Interviewer: The target is uroporphyrinogen decarboxylase, a heme-pathway enzyme, from Bacteroides faecichinchillae. Its sequence, possibly one domain: MTLSTVTEKKVLYHTDGAVFPLIPGLIECGIDILNPIQHVCSGMDRVNLKLQYGNDLIFHGGVENQRTLPMGTVSEVIEETKKCLDTLGKDGGYICCSCHNVQAGTPVENILAMVDTVKSYTK

The starting 70-residue minibinder: QRLRPFFRLQLYDDDSDSPFGPPIEDFSDEQLEAYAEIEEMLENGEDLEKIFRLAQKHFKSIQVHFFIYN

A model of the two together, with the target as the first chain:
Amino acid sequence: MTLSTVTEKKVLYHTDGAVFPLIPGLIECGIDILNPIQHVCSGMDRVNLKLQYGNDLIFHGGVENQRTLPMGTVSEVIEETKKCLDTLGKDGGYICCSCHNVQAGTPVENILAMVDTVKSYTK
Amino acid sequence: QRLRPFFRLQLYDDDSDSPFGPPIEDFSDEQLEAYAEIEEMLENGEDLEKIFRLAQKHFKSIQVHFFIYN
Repeated sequence: MTLSTVTEKKVLYHTDGAVFPLIPGLIECGIDILNPIQHVCSGMDRVNLKLQYGNDLIFHGGVENQRTLPMGTVSEVIEETKKCLDTLGKDGGYICCSCHNVQAGTPVENILAMVDTVKSYTK
Repeated sequence: QRLRPFFRLQLYDDDSDSPFGPPIEDFSDEQLEAYAEIEEMLENGEDLEKIFRLAQKHFKSIQVHFFIYN
């Protein structure tokens, strides 16, 4: 299945970095989905974002892919993916993927680790 | 209730960091053939390792999405 329209139509906004102070204004402007959720940036921790805005936003991204996916171990990728699911994914409202596109040359084993982690997740 | 993830694979012919893929019209003939093969492999439930290796051979980047609904 290649279509992403499984529910109602939504407004997705892509904005990199430490955007926490902008989020209330973005919500007021009518966005529904925030991407990419670079949680290593100042003020963007996954727990706080979900706690404050989980009822207002669907989160899209979150799995760290500047170091973890391309350079991490399989165990580090599993742990990173579980953290996203445990926080951003709690009670739904989350589109789990890497923050940015996965570049060619990323170890396939790490892509599989992320995918298998999501498929086996039971929370 | 247990949430069911939905899986979607997107293929890119550039270094885009956009969550939306490029128009398929921008793919080369080689990429169009690979795209069709990857779609068939996904539809047939073939091994994801084979799919990702084929995608990495023909495309500059990919994105894999799982939709986590309440």

Where do they meet?

Designer: The binder's second strand runs along target G93 to A104, while its second helix lies against the target helix spanning V108 to K119. All structures and effects here are computed; none is measured.

Interviewer: The start is our reference. The first candidate has L3I, R8P and F66Y. Binder L3 has no steady contact, R8 hydrogen-bonds to target T2, and F66 pairs with target C96 and rests on V115, V118 and K119. What happens to affinity?

Designer: Nothing meaningful is predicted, so the reference stays. Y66 keeps those contacts and I3 reaches target V118 and Y121, while P8 loses T2. Gains and losses may cancel.

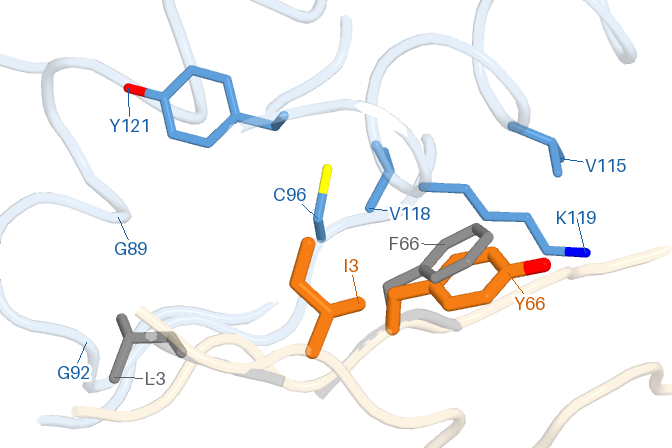
F66Y and L3I near target C96, V118 and Y121, with old side chains gray, new ones orange and target residues blue. Only one of the repeated predictions is pictured each time, with dashes for its possible hydrogen bonds; a bond that most other predictions lack is treated as absent in the text.

Interviewer: Do R8L, P19K and I62P improve binding? Besides R8's bond, binder P19 sits on target L12 and H14, and I62 pairs with the backbone of target V102.

Designer: No, predicted binding is far worse. L8 and K19 have no steady contacts, and both the V102 pairing and binder K60's backbone bond to target A104 disappear. Proline lacks an amide hydrogen, so it plausibly disrupts the strand.

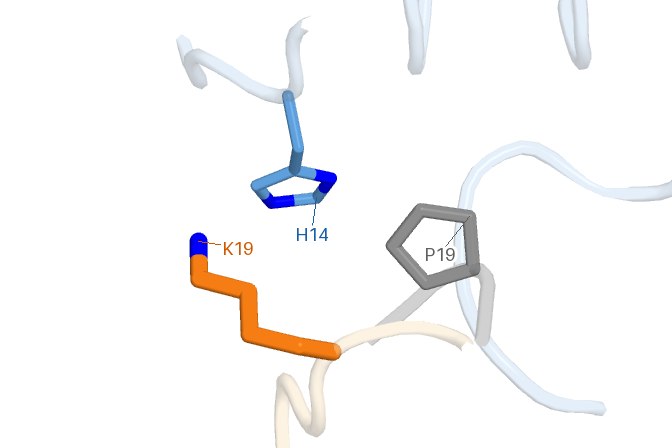
P19K near target H14, with the old binder laid onto the new pose.

Interviewer: Does binding survive E39T, S61R and V64W intact? Binder E39 makes no steady contact, S61 hydrogen-bonds to target N101 and touches Q103, and V64 grazes target C96, C97 and V115.

Designer: No, it weakens sharply in the prediction. W64 meets target V115, and R61 lies against N101 and Q103 without the hydrogen bond. Binder K60 again loses target A104, perhaps because added bulk displaces the strand.

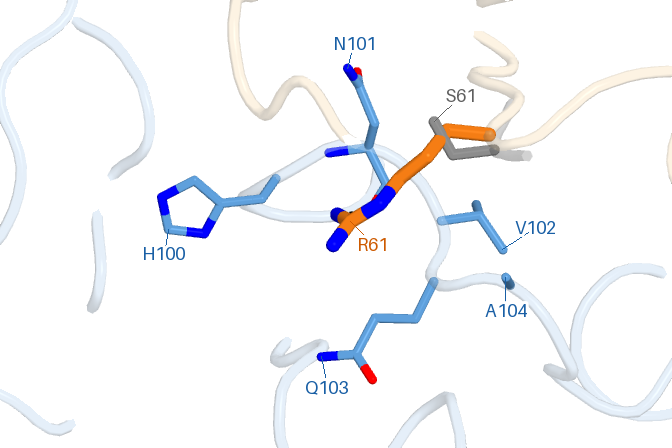
S61R beside target N101, Q103 and A104.

Interviewer: Would P5T, E39I and Y69F tighten or loosen the grip? Binder P5 skims target V118, Y69 skims target G92, and E39 is off the interface.

Designer: Neither, by the prediction. T5 picks up target T122, I39 stays uninvolved and F69 remains marginal, suggesting that the tyrosine hydroxyl contributes little.

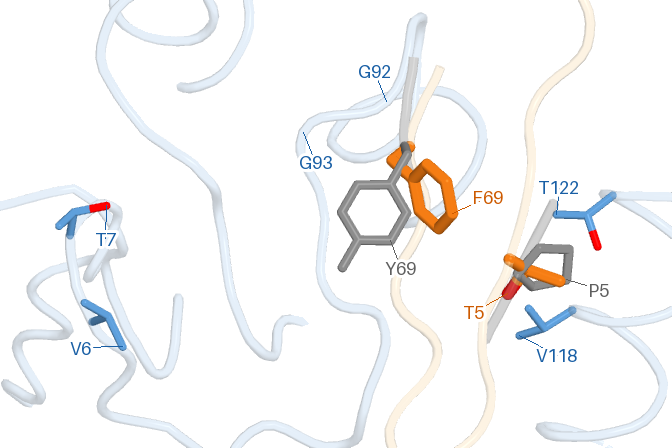
Y69F and P5T near target G92, G93 and T122.

Interviewer: Would Y12H, L48E and E49A hurt? Binder Y12 touches target N101, E49 touches target L112, and L48 brushes target L112, V115 and K119.

Designer: No, binding is expected to hold steady. H12 keeps N101, while A49 makes only faint contact. E48 forms a salt bridge with target K119, but repulsion from target D116 may offset it.

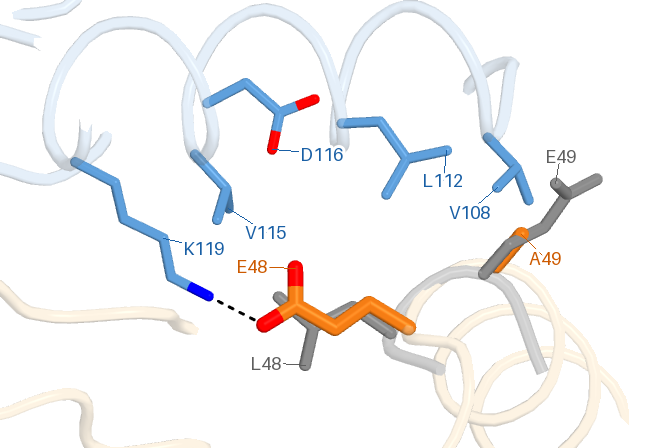
L48E and E49A facing target L112, D116 and K119.

Interviewer: Do L48R, I62A and F67L improve or worsen binding? Binder L48 lies near target K119, I62 pairs with target V102, and F67 covers target I95.

Designer: They worsen it, as modelled. R48 bridges to target D116 but approaches the positive K119. A62 retains the backbone pairing, while L67 hardly reaches I95. Lost hydrophobic packing could be responsible, though no edit is isolated.

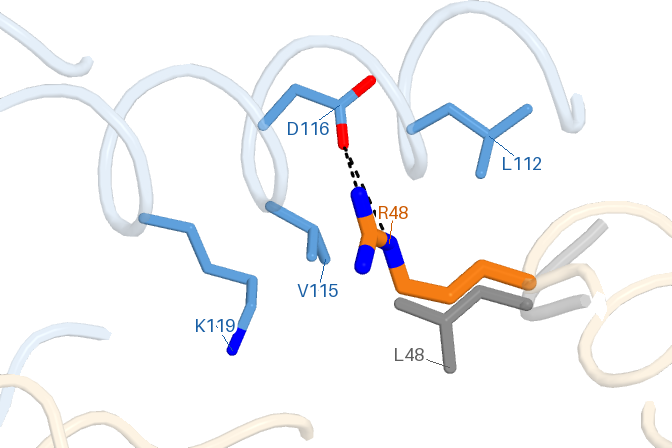
L48R beside target D116 and K119.

Interviewer: What do L3Q, R8A and I68V do? Binder L3 is free, R8 bonds to target T2, and I68 nestles against target L85, Y94 and C96 while pairing with G93 and Y94.

Designer: Predicted affinity holds steady. Q3 and A8 make no steady contact, so the T2 bond looks dispensable. V68 trades L85 and C96 for target G89 but preserves the backbone pairing, which may matter more.

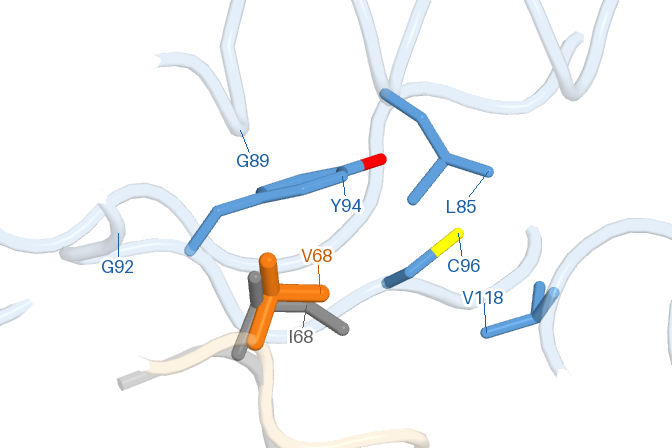
I68V among target L85, G89, Y94 and C96.

Interviewer: Do P19E, S61L and F67Q help? Binder P19 contacts target L12 and H14, S61 target N101 and Q103, and F67 target I95.

Designer: No, computed binding falls steeply. E19 shifts to target H60, and Q67 still touches I95. L61 loses the N101 hydrogen bond and, as with arginine there, binder K60 releases target A104. That hints at limited room around position 61.

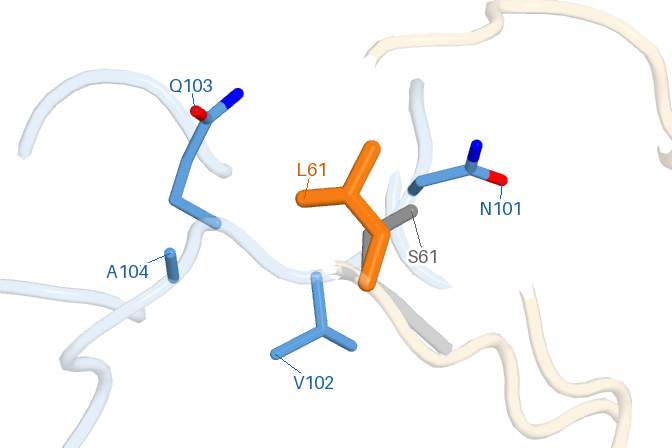
S61L beside target N101, Q103 and A104.

Interviewer: Does binding survive Y12V, F20Y and F52A? Binder Y12 touches target N101, F20 grazes target L12, and F52 fills a patch of target V108, I111, L112 and V115.

Designer: No, it is predicted to weaken greatly, and the binder's placement becomes too uncertain to describe contacts. Removing a large ring from that hydrophobic patch is my main suspect.

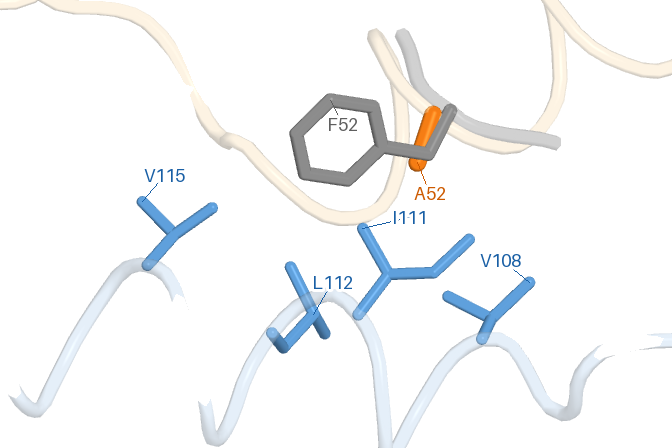
F52A with target V108, I111, L112 and V115.

Interviewer: Would L3K, P5L and F52M tighten or loosen it? Binder L3 is unengaged, P5 skims target V118, and F52 occupies that same patch.

Designer: Loosen it, the prediction says. K3 gains target Y121 and L5 gains target K119 and T122, but M52 retains only I111. A flexible chain probably covers the patch less well than a ring.

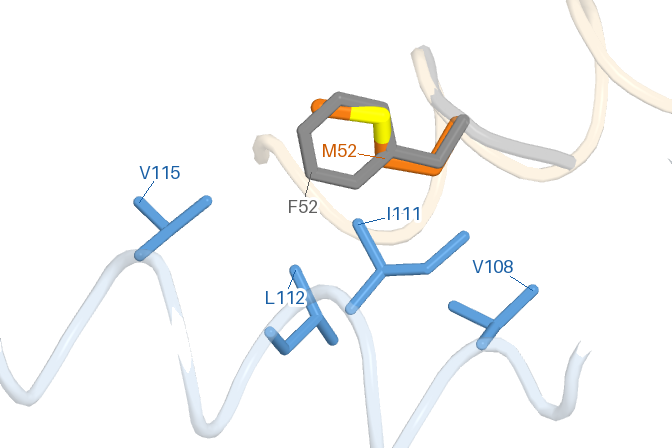
F52M facing target V108, I111, L112 and V115.

Interviewer: Would L48W, S61V and H65V hurt? Binder L48 brushes the target helix, while S61 and H65 hydrogen-bond to target N101 and H60, respectively.

Designer: Yes, expected binding is far weaker, with no reliable placement. Valines cannot make those side-chain bonds, and branching at 61 or bulk at 48 might crowd the interface, but the cause is unresolved.

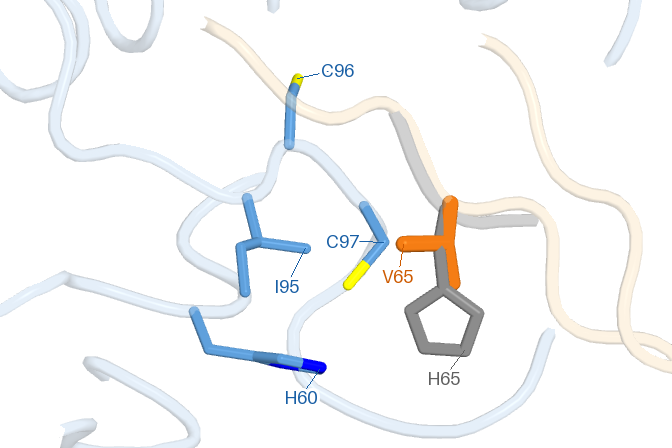
H65V with target H60, I95 and C97.

Interviewer: Do R2S, E49W and N70H improve or worsen things? Binder R2 grazes target T122, E49 touches target L112, and N70 touches target D91.

Designer: Neither; the prediction looks neutral. S2 loses contact, H70 keeps D91, and W49 adds target V108. Since alanine is also tolerated at 49, that position seems permissive.

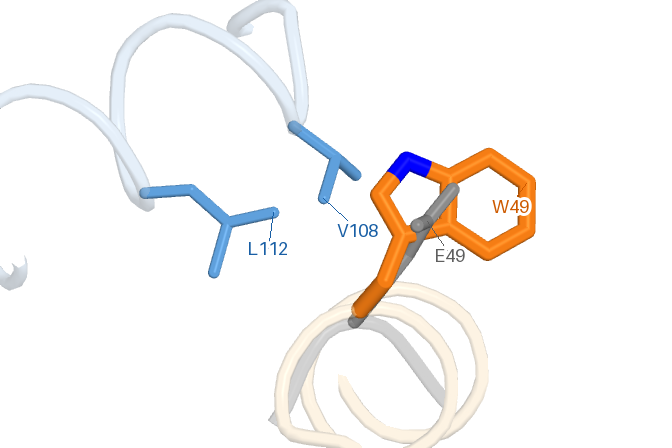
E49W against target V108 and L112.

Interviewer: What about R2K, P5V and Y12W? Binder R2 and P5 lightly touch target T122 and V118, and Y12 rests on target N101.

Designer: Computed affinity hardly moves, so the start remains the reference. K2 has no steady contact, V5 reaches T122 and W12 keeps N101. Several ring types apparently serve at 12.

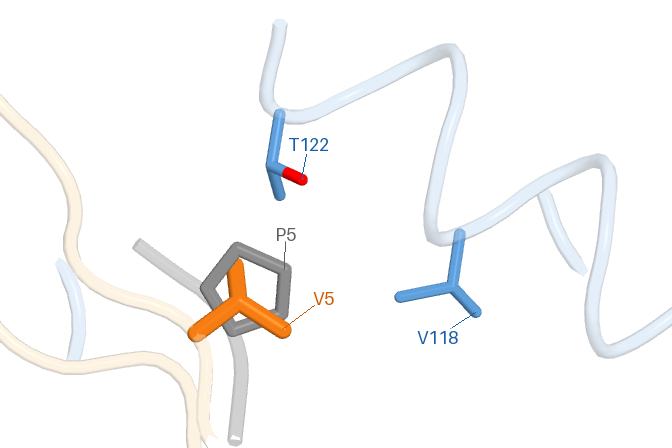
P5V near target V118 and T122.

Interviewer: Do F20G, G21P and H65Q help? Binder F20 grazes target L12, G21 has no steady partner, and H65 hydrogen-bonds to target H60.

Designer: Yes, predicted binding goes up, and this becomes the reference. Q65 keeps the H60 bond and adds packing against target I95 and C97, perhaps through its flexibility. G20 and P21 make no steady contact but could reshape the loop, so credit is uncertain.

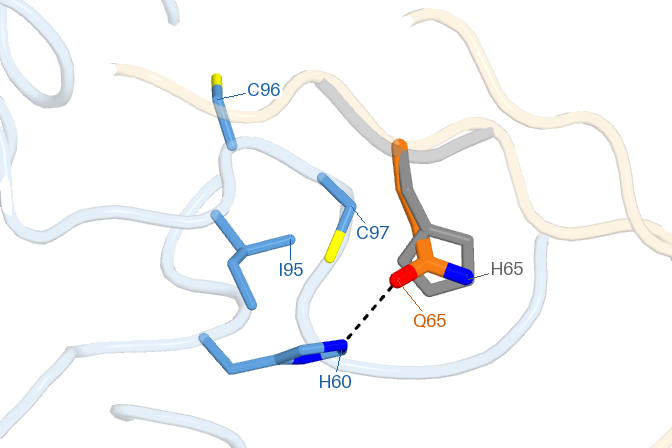
H65Q among target H60, I95 and C97.

Interviewer: Does that binding survive P19L, Q63R and Y69L? Binder P19 now contacts target L12, H14 and N35, Q63 touches target C97 and bonds to S98, and Y69 skims target G92.

Designer: Yes, intact but no better in the prediction, so the reference stays. L19 keeps its partners, probably because it too is nonpolar, and L69 remains peripheral. R63 hydrogen-bonds to target N101 and the backbone of S98 and C99, apparently an even exchange.

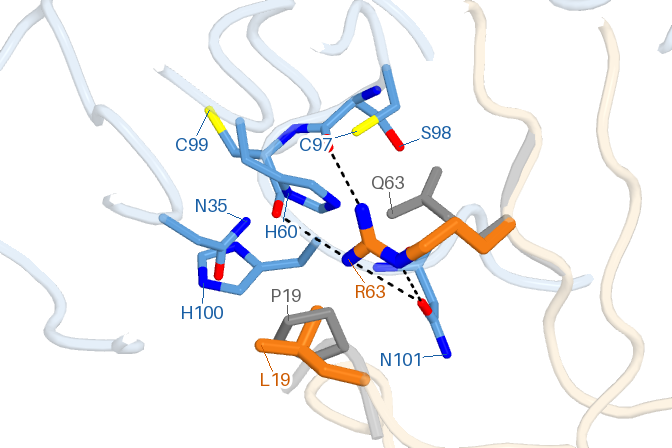
Q63R and P19L near target N35, S98, C99 and N101.

Interviewer: Would P5A, D15G and S61A tighten or loosen the grip? Binder P5 now lacks steady contact, D15 grazes target Q103, and S61 bonds to target N101 and touches Q103.

Designer: Tighten it, as modelled, giving a new reference. A5 meets target T122. A61 gives up its hydrogen bond, but G15's backbone bonds to Q103, and binder D17 and S18 gain backbone bonds to N101. Smaller side chains may let this loop settle closer, though the edits' shares are unknown.

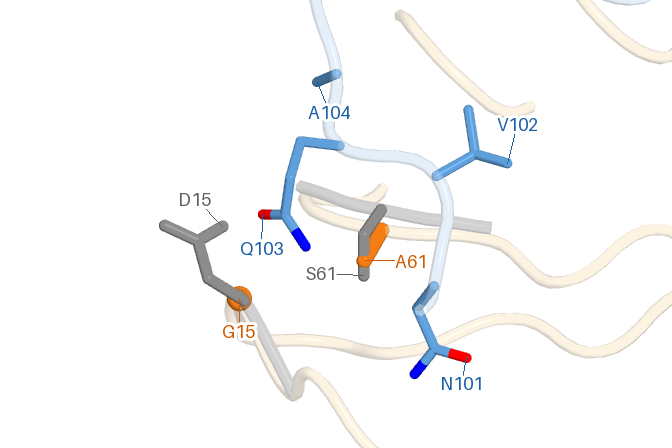
S61A and D15G around target N101 and Q103.

Interviewer: Would P23D, E25S and V64P hurt? Binder P23 and E25 are off the interface, and V64 now rests on target M114.

Designer: No, binding should hold steady by the prediction, and the reference stands. D23 and S25 stay uninvolved, P64 makes only glancing contacts, and binder Q65 loses its bond to target H60. Proline may fit because position 64, unlike 62, has no backbone bond to the target.

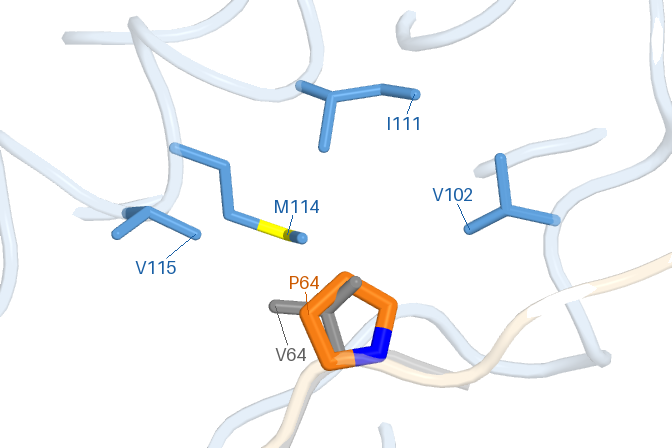
V64P near target V102, M114 and V115.

Interviewer: Do G15S, F66M and Y69F improve or worsen binding? Binder G15 bonds to target Q103, F66 pairs with target C96 and covers V115, V118 and K119, and Y69 skims target G92.

Designer: Neither; the computed effect is neutral. S15 loses the bond and F69 stays marginal. M66 keeps the pairing and trades K119 for packing on target C96 and M114, suggesting that a ring is optional here.

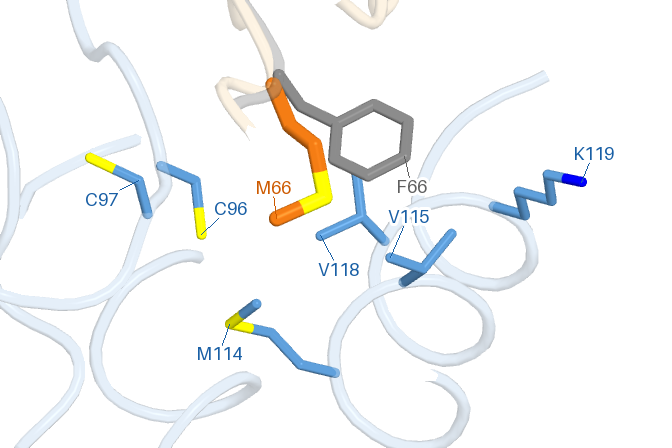
F66M among target C96, M114, V115 and V118.

Interviewer: Which design comes out best?

Designer: The reference carrying F20G, G21P and H65Q plus P5A, D15G and S61A. It is predicted to bind far better than the start, with a confidently modelled interface: QRLRAFFRLQLYDDGSDSPGPPPIEDFSDEQLEAYAEIEEMLENGEDLEKIFRLAQKHFKAIQVQFFIYN

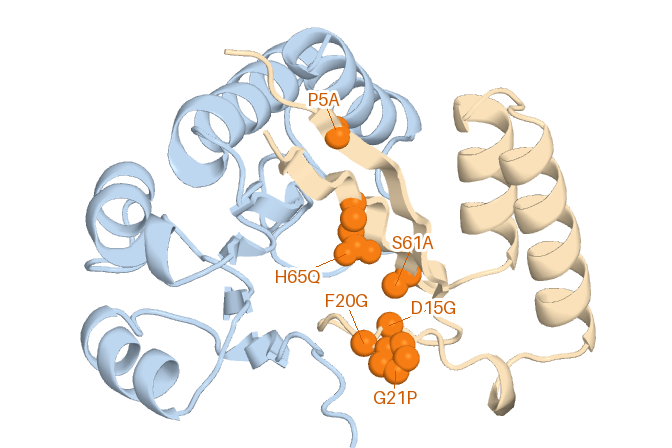
The final complex, with the target pale blue, the binder pale orange and side chains that differ from the start as orange spheres.

Interviewer: So what does this target want?

Designer: The predictions favor a binder strand whose positions 60, 62, 66 and 68 make backbone bonds to target A104, V102, C96 and G93/Y94. On the binder, they favor phenylalanine at 52 for the hydrophobic helix patch, hydrophobic side chains at 66 through 68, and a nonpolar residue at 19. Long polar side chains suit 63 and 65, and alanine at 61 with glycine at 15 suits the target's N101 to Q103 loop.

Every candidate carries several edits, so the cautions are inferences: avoid branched or large residues at 61, proline at 62, charge at 19, and shrinking F52 or F67. Extra contacts at 3, 5 or 49 bring no clear predicted gain.